# Substitutions in a minibinder designed against LolA

The target was LolA from Chitinophagaceae, an outer membrane lipoprotein carrier protein. The site comprised a largely hydrophobic surface formed by its strands and helices, bordered by polar residues.

Target sequence: MIKKSTIPFLFLLLAAGQFAIAQKMTSFGQSGSDAKAILDAASKKFKTYRSAKAAFILKISTTDNKSLDTKKGSILLKGNKFNVQLAGQEIFCDGKTIWTYNKDTKEVQVNNYQPKPGSISPESLFNDFYDKDFLYRLRATSRFHNRPVNVIEMTPLDKSKPYFKVIVLIDRQNKNVVSTEIFEKGGNRYTYEVEKFVPNAPATDTDFVFNKADYPGVDVVDLR

The starting minibinder had 64 residues, forming two helices and an acidic tail: MKIVYFYIFFIIFLIEILKVLSKSKDSNSKDAMKELNEITLEYASYFNYFLSYLFGDDDDDDDD

The two are predicted to dock like this:
């Protein structure tokens, strides 16, 4: 009796276990495939923009979600040019020159933009091996500012990273990223939230250079 | 997928700015400004890489 029940029952359990594993792998694979497709669509949508402007909030909280700090900022993007404002810093890049202005010291530092030889290159991070950077999962749909969003969880495969999870919220209708949360190991959580996003925002070349006339009394430190 | 990498690097850059500014409240502001400038230059190179992809006329391969 025991031997007969053991053999058929064990075979059934093994078959059921393999079926459950295959079912889980199929569901997990489909969830990861769906997440990657959503991220790819977000990137393709962004590539259609000639420029982009965002007002954002950066929130810093503890591992138990206690608020530690909240900072507002802005970013303007066009081509290889950017303008970033955060915490009294204004950073301008026109593709070849970088200006870093500090409101507190009223000093601007001017540098040539040059990739330094021997620096860690981001090209090695983007050799079409996205599956090797993160494990992706599409979570249940949620809402952000009363709009439906896709929720994508990313777990780094490289355990040496200083973070163990990233959560990305993508608007289901316009495909823009509206929030990104980084979970620091043994530390804080950092949440980037878009307050206002203007695709194709008006932008001219003067938006990406520091103009001394707009900053009376500025001390220029030219490090070129 | 490169938009997500842009956001990850951008957020880390913002965090590094805030860390340097927090230290400057406690100590030498000249050293903090030098450190901030160095961080800015490094991350600007990362941003120009991503911006070239995101806004570039594509002569790069779509090797999907």
């Amino acid at each position: 009796m025991i031997k007969k029940s053991t053999i058929p029952f064990l075979f059934l359990l093994l078959a059921a276990g393999q079926f459950a594993i295959a079912q889980k792998m199929t569901s997990f694979g489909q969830s990861g495939s769906d997440a990657k497709a959503i991220l790819d669509a977000a990137s393709k949508k962004f590539k259609t923009y000639r420029s982009a402007k965002a007002a954002f909030i950066l929130k810093i909280s503890t591992t138990d979600n206690k608020s530690l700090d909240t900072k507002k900022g802005s970013i303007l993007l066009k081509g290889n040019k950017f303008n970033v404002q955060l915490a009294g810093q204004e950073i301008f890049c026109d593709g070849k020159t970088i200006w870093t202005y500090n409101k507190d010291t009223k000093e601007v530092q001017v540098n040539n933009y040059q990739p330094k030889p021997g620096s860690i290159s981001p090209e090695s991070l983007f050799n079409d091996f996205y599956d090797k950077d993160f494990l992706y999962r599409l979570r249940a749909t949620s809402r952000f500012h009363n709009r439906p969003v896709n929720v994508i969880e990313m777990t780094p495969l490289d355990k040496s990273k200083p973070y163990f999870k990233v959560i990305v919220l993508i608007d289901r209708q316009n495909k823009n990223v509206v929030s990104t949360e980084i979970f620091e190991k043994g530390g804080n959580r950092y949440t980037y939230e878009v307050e206002k996003f203007v695709p194709n925002a008006p932008a001219t070349d003067t938006d990406f250079v520091f103009n001394k006339a707009d900053y009376p009394g500025v001390d220029v430190v030219d490090l070129r | 997928m490169k938009i997500v990498y842009f956001y990850i690097f951008f957020i880390i850059f913002l965090i590094e700015i805030l860390k340097v500014l927090s230290k400057s409240k406690d100590s030498n502001s000249k050293d903090a400004m030098k450190e901030l400038n160095e961080i800015t230059l490094e991350y600007a190179s990362y941003f120009n890489y991503f911006l070239s992809y995101l806004f570039g006329d594509d002569d790069d391969d779509d090797d999907d």

All structures and effects on binding described here came from computation, and none was measured. Each variant was compared with the parent, the best design up to that point. Substituted residues always belong to the binder, and their partners to the target.

Variant 1. Changing Phe10 to Asn, Leu41 to Gly and Phe47 to Gln weakened predicted binding. In the first helix, Phe10 had nestled among target Phe56, Ile75, Val84 and Tyr192, where the small, polar Asn found no stable partner. In the second helix, Gly41 only grazed the target where Leu had met Ile98 and Asn111, while Gln47 still touched target Phe82. Lost hydrophobic packing was the likely cost.

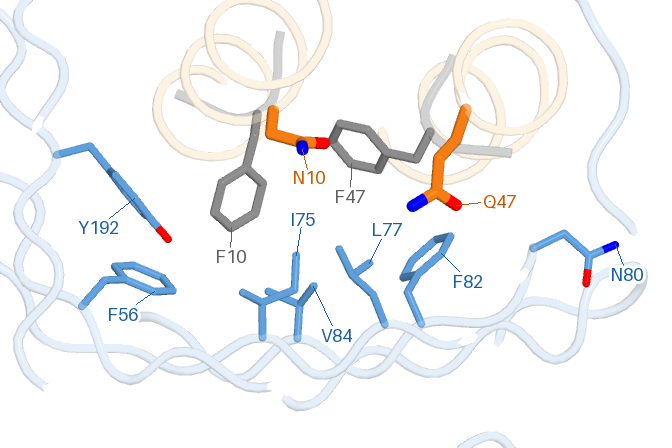
Phe10 to Asn and Phe47 to Gln near target Phe56, Ile75, Phe82, Val84 and Tyr192, with old side chains gray, new ones orange and target residues blue. Dashes in these pictures mark polar contacts in a single prediction; the description keeps to bonds found in a majority of the models.

Variant 2. With Met33 to Asn and Asp64 to Asn, the design ranked higher and became the parent. Met33, in the second helix, had rested against target Asn102; Asn hydrogen-bonded to Asn102, Thr105 and Glu107. Position 64 had no lasting contact in either form. A closer fit to this polar rim may have helped, although neither substitution was tested alone.

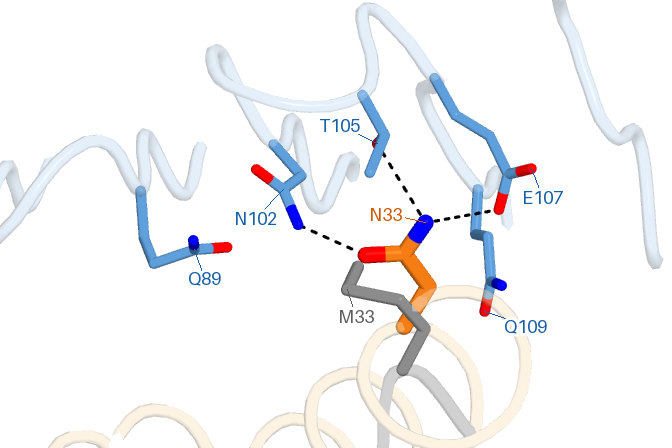
Met33 to Asn beside target Asn102, Thr105 and Glu107.

Variant 3. Computed binding went down with Val4 to Ala, Leu21 to Phe and Phe50 to Leu. The shorter Ala4 kept target Leu39 and Met154 but no longer reached Val168. Phe21 left target Gln89 for Ala87, Gly88 and Asp104, and Leu50 traded Phe129 for Pro122 and Phe126. Binder Asn33 also lost its hydrogen bond to target Asn102, so several causes were possible.

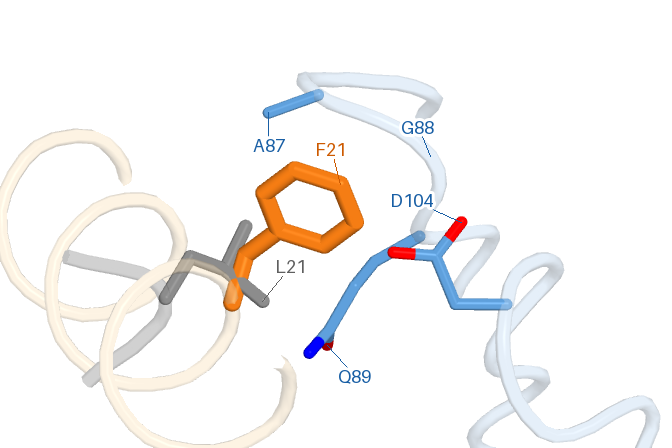
Leu21 to Phe near target Ala87, Gly88, Gln89 and Asp104.

Variant 4. A design carrying Leu14 to Phe and Tyr46 to Phe was predicted to bind worse. Phe14 had the same neighbours as Leu, target Phe56, Leu58 and Leu86, so its extra bulk brought no new partner. Position 46 moved from target Ser121 and Pro122 to Leu125, and binder Ile8 lost target Phe126 and Phe134. These contacts did not single out a cause.

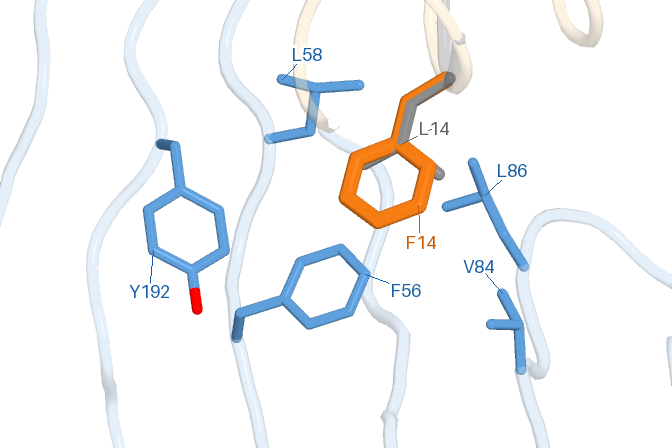
Leu14 to Phe among target Phe56, Leu58 and Leu86.

Variant 5. Tyr5 to Leu with Glu42 to His was predicted to be tolerated, and the parent was kept. Tyr5 had packed against target Phe126, Phe129 and Phe134 and hydrogen-bonded to Asp133, Tyr136 and the Tyr130 backbone. Leu touched only Phe129 and Asp131, while His42 retained target Ile120. New packing of binder Phe9 and Ile12 on target Phe129 may have compensated.

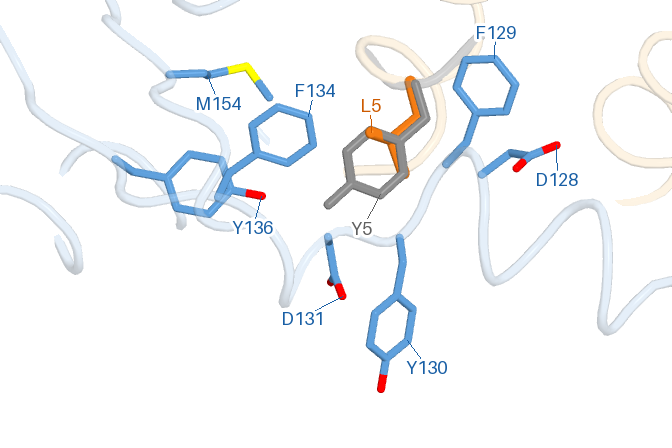
Tyr5 to Leu near target Phe129, Tyr130, Asp131, Phe134 and Tyr136.

Variant 6. The ranking held steady with Phe9 to Leu and Asn33 to Leu. Phe9 had only brushed target Phe126, whereas Leu settled against it and Pro122. Leu33 gave up the hydrogen bonds of Asn but lay along target Thr100, Glu107, Val108 and Gln109. Packing could apparently stand in for those bonds in this combination.

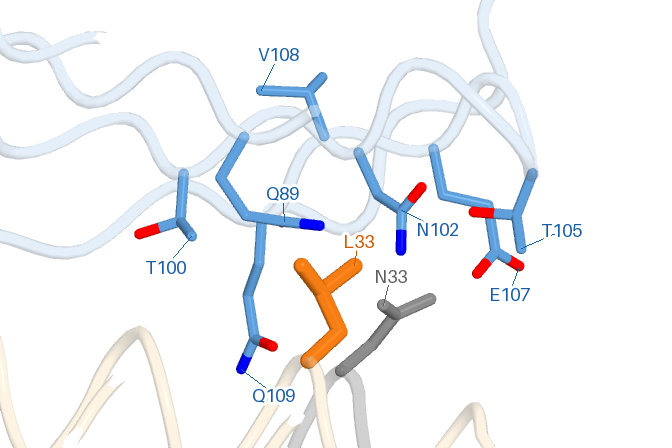
Asn33 to Leu near target Thr100, Asn102, Glu107, Val108 and Gln109.

Variant 7. Pairing Asn33 to Leu with Leu54 to Val made predicted binding much weaker. Leu33 again lacked hydrogen bonds, this time resting on target Asn102 and Thr105. Near the end of the second helix, the shorter Val54 lost target Phe46 and scarcely reached Lys47; binder Tyr53 and Ala44 also lost contacts. Since Leu33 had been tolerated in variant 6, position 54 was the likelier cause, though it was not isolated.

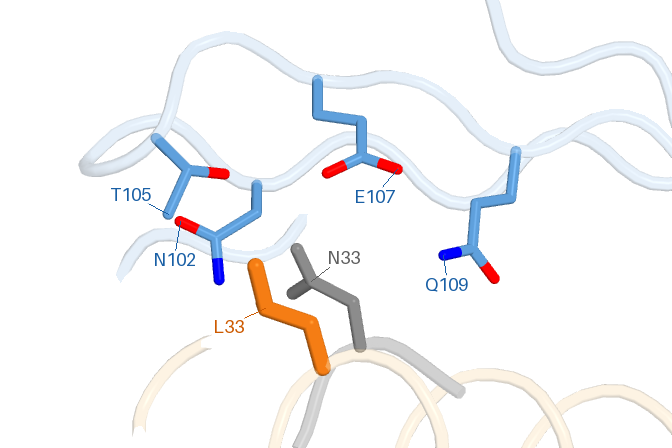
Asn33 to Leu beside target Asn102, Thr105 and Glu107.

Variant 8. Asn37 to Asp and Phe50 to Leu left computed binding about level. Asp37 kept the hydrogen bond to target Asn111 and still touched Gln109, but no longer bonded to it. Leu50 exchanged target Phe129 for Phe126, another aromatic partner, which suggested that position 50 did not need a ring.

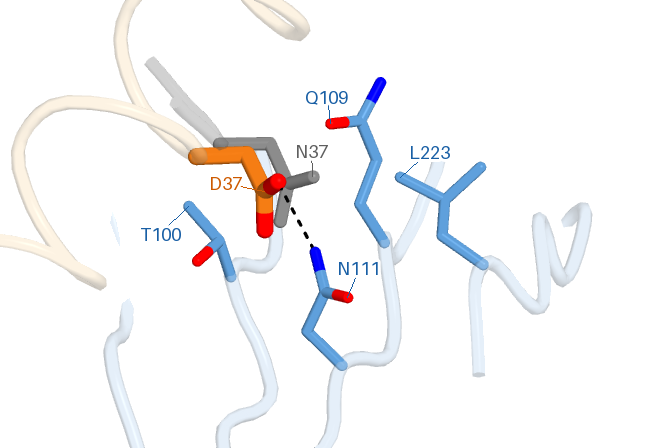
Asn37 to Asp beside target Gln109 and Asn111.

Variant 9. Combining Tyr5 to Leu with Glu42 to Lys made little predicted difference. Leu5 again shed the hydrogen bonds of Tyr, while packing on target Phe129 and Tyr130. Lys42 lost target Ile120 and found no replacement. Together with variant 5, this implied that the polar network of Tyr5 was dispensable.

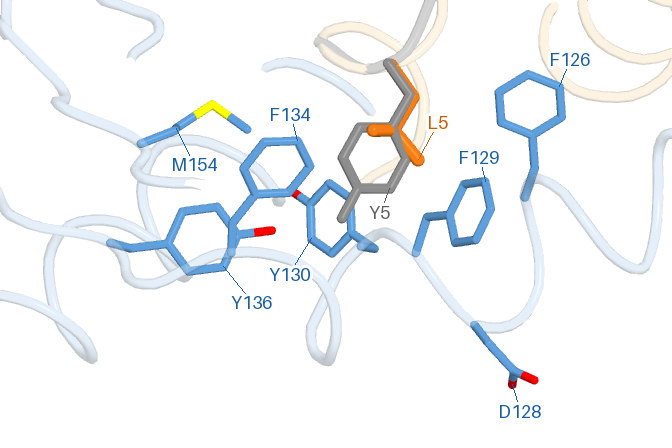
Tyr5 to Leu near target Phe126, Phe129, Tyr130 and Tyr136.

Variant 10. Leu36 to His together with Leu54 to Phe ranked far lower. His36 lost the contact that Leu had made with target Gln89. Phe54 kept target Phe46 and added Ser43 and Lys47, but binder Ile3, Val4 and Phe6 lost target Ala42, Val168 and Leu77, respectively. The larger ring may have disturbed the neighbouring first helix, although His36 could also have been responsible.

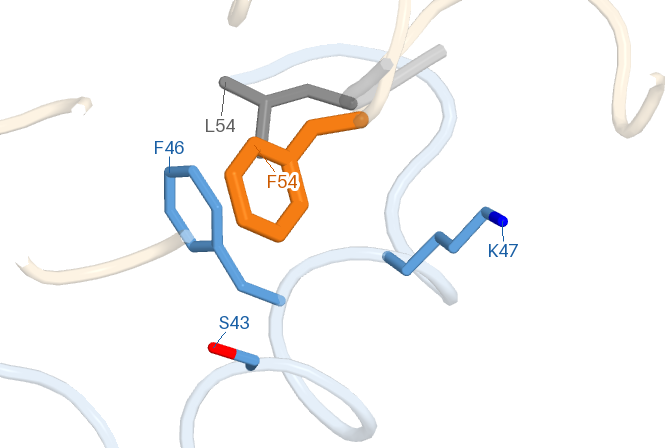
Leu54 to Phe against target Ser43, Phe46 and Lys47.

Variant 11. The combination of Leu41 to Val, Tyr49 to Pro and Asp57 to Asn was predicted to be advantageous and became the new parent. Val41 touched target Ile98 as well as Asn111, where the parent's Leu had touched only the latter. Pro49 left target Phe129 for Pro122 and Glu123, and position 57 remained without a stable partner. Binder Lys30 gained a salt bridge to target Asp219. The compact side chains may have seated the second helix better, but their contributions could not be separated.

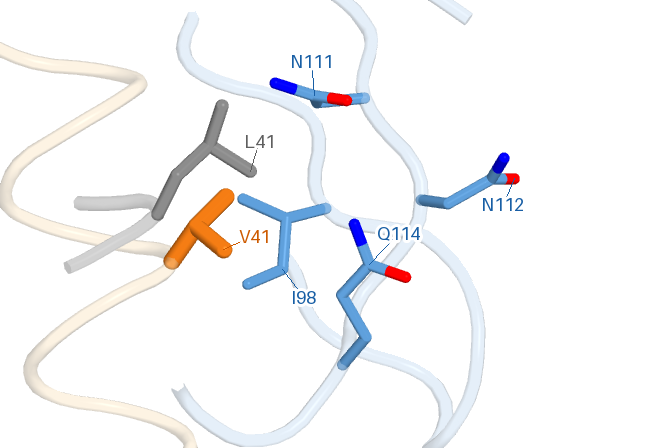
Leu41 to Val near target Ile98 and Asn111.

Variant 12. With Phe10 to Tyr and Glu42 to Arg, the design ranked alongside its parent. Tyr10 kept target Ile75 and Tyr192 and hydrogen-bonded to the latter, perhaps offsetting the loss of Phe56 and Val84. Arg42 forfeited the salt bridge that Glu now made with target Lys116, at no evident net cost.

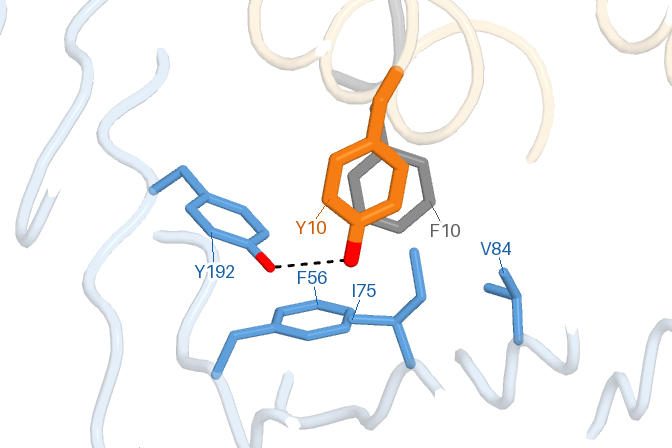
Phe10 to Tyr among target Phe56, Ile75, Val84 and Tyr192.

Variant 13. Predicted binding barely moved with Ile11 to Thr and Ser45 to Gln. Thr11, branched like Ile but smaller and more polar, kept target Ile182 and Tyr192 while losing Thr180. Gln45 exchanged target Pro115 for packing on Tyr113 and a hydrogen bond to the Gln114 backbone.

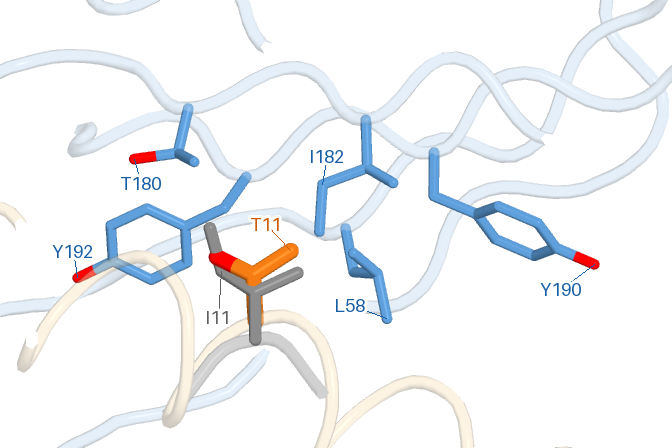
Ile11 to Thr near target Thr180, Ile182 and Tyr192.

Variant 14. Introducing Phe10 to Met, Val41 to Ile and Phe55 to Tyr was predicted to be severely damaging, and the binder shifted on the target. Met10 left the aromatic pocket, merely skimming target Ile75, and Ile41 lost Ile98. Phe55 had been enclosed by target Phe46, Tyr49, Arg50, Ser51, Leu77 and Gly79, whereas Tyr touched only Lys47. That recess may have had no room for a hydroxyl, though the shift obscured individual effects.

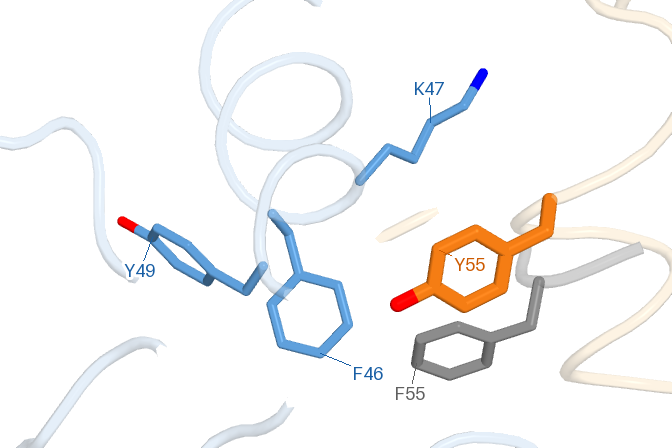
Phe55 to Tyr near target Phe46, Lys47 and Tyr49, with the old binder laid onto the new pose.

Variant 15. Ile11 to Thr with Lys34 to Arg was predicted to bind about as well as the parent. This time Thr11 retained target Thr180, Ile182 and Tyr192, further suggesting that a smaller branched residue sufficed. Arg34, like Lys, lay at the fringe of the interface near target Gln109 and Leu223.

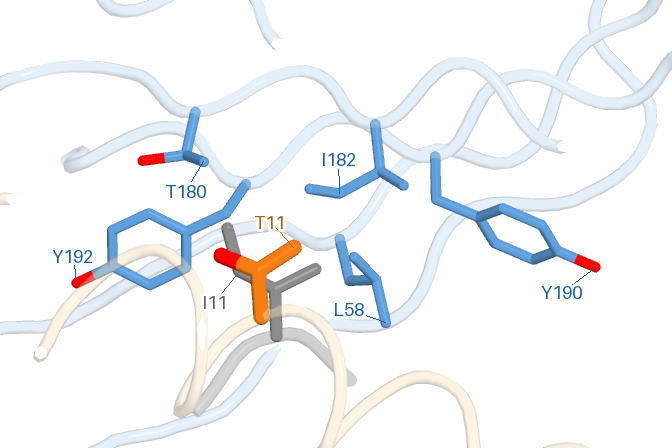
Ile11 to Thr beside target Thr180, Ile182 and Tyr192.

Variant 16. Lys2 to Ala, Asn48 to Ile and Asp59 to Ser were together predicted to be neutral. Ala2 lost the side-chain contacts with target Phe126 and Tyr130 but preserved its backbone hydrogen bond to Ser43. Ile48 still packed on target Tyr113, without the hydrogen bond of Asn. Position 59, in the tail, engaged nothing consistently before or after.

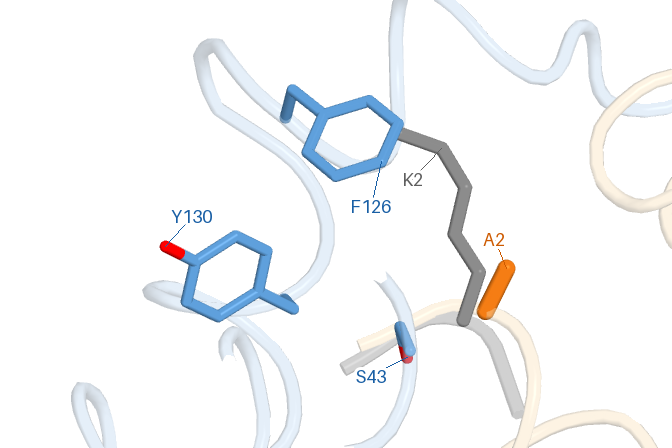
Lys2 to Ala near target Ser43, Phe126 and Tyr130.

Variant 17. Computed binding was essentially unchanged by Lys2 to Ala and Phe13 to Met. Ala2 again kept only its backbone bond to target Ser43, and Met13 lost the contact of Phe with target Ile91. Neither original side chain appeared essential.

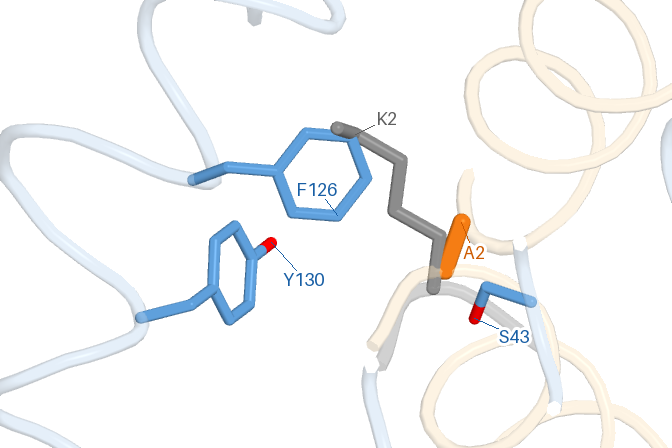
Lys2 to Ala beside target Ser43, Phe126 and Tyr130.

The best design overall was variant 11, which ranked above the start and had a confidently predicted interface. It carried Met33 to Asn, Leu41 to Val, Tyr49 to Pro, Asp57 to Asn and Asp64 to Asn.

Final sequence: MKIVYFYIFFIIFLIEILKVLSKSKDSNSKDANKELNEITVEYASYFNPFLSYLFGNDDDDDDN

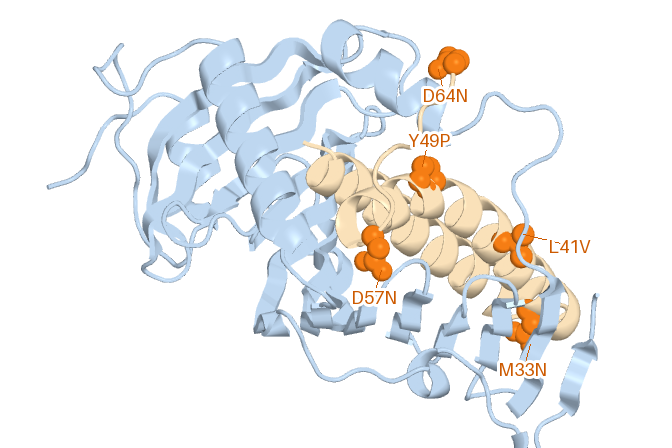
The final complex, with the target pale blue, the binder pale orange and side chains that differ from the start as orange spheres.

Because substitutions came in groups, the preferences at single positions remained inferences. The predictions favored hydrophobic anchors of closely matched size: Phe or Tyr at binder position 10 near target Ile75 and Tyr192, Leu14 against target Phe56, Leu58 and Leu86, Leu54 on target Phe46, and Phe55 in the recess beside target Leu77. Along the second helix they favored Asn33 at the polar rim, Leu36 on target Gln89, and compact Val41 and Pro49. Binder positions 2, 5, 11, 13, 42 and 48 accepted other chemistry. The changes to avoid were those found in the lower-ranked variants, chiefly removing the ring at position 10, shrinking or enlarging Leu54, placing His at 36 and adding a hydroxyl to Phe55.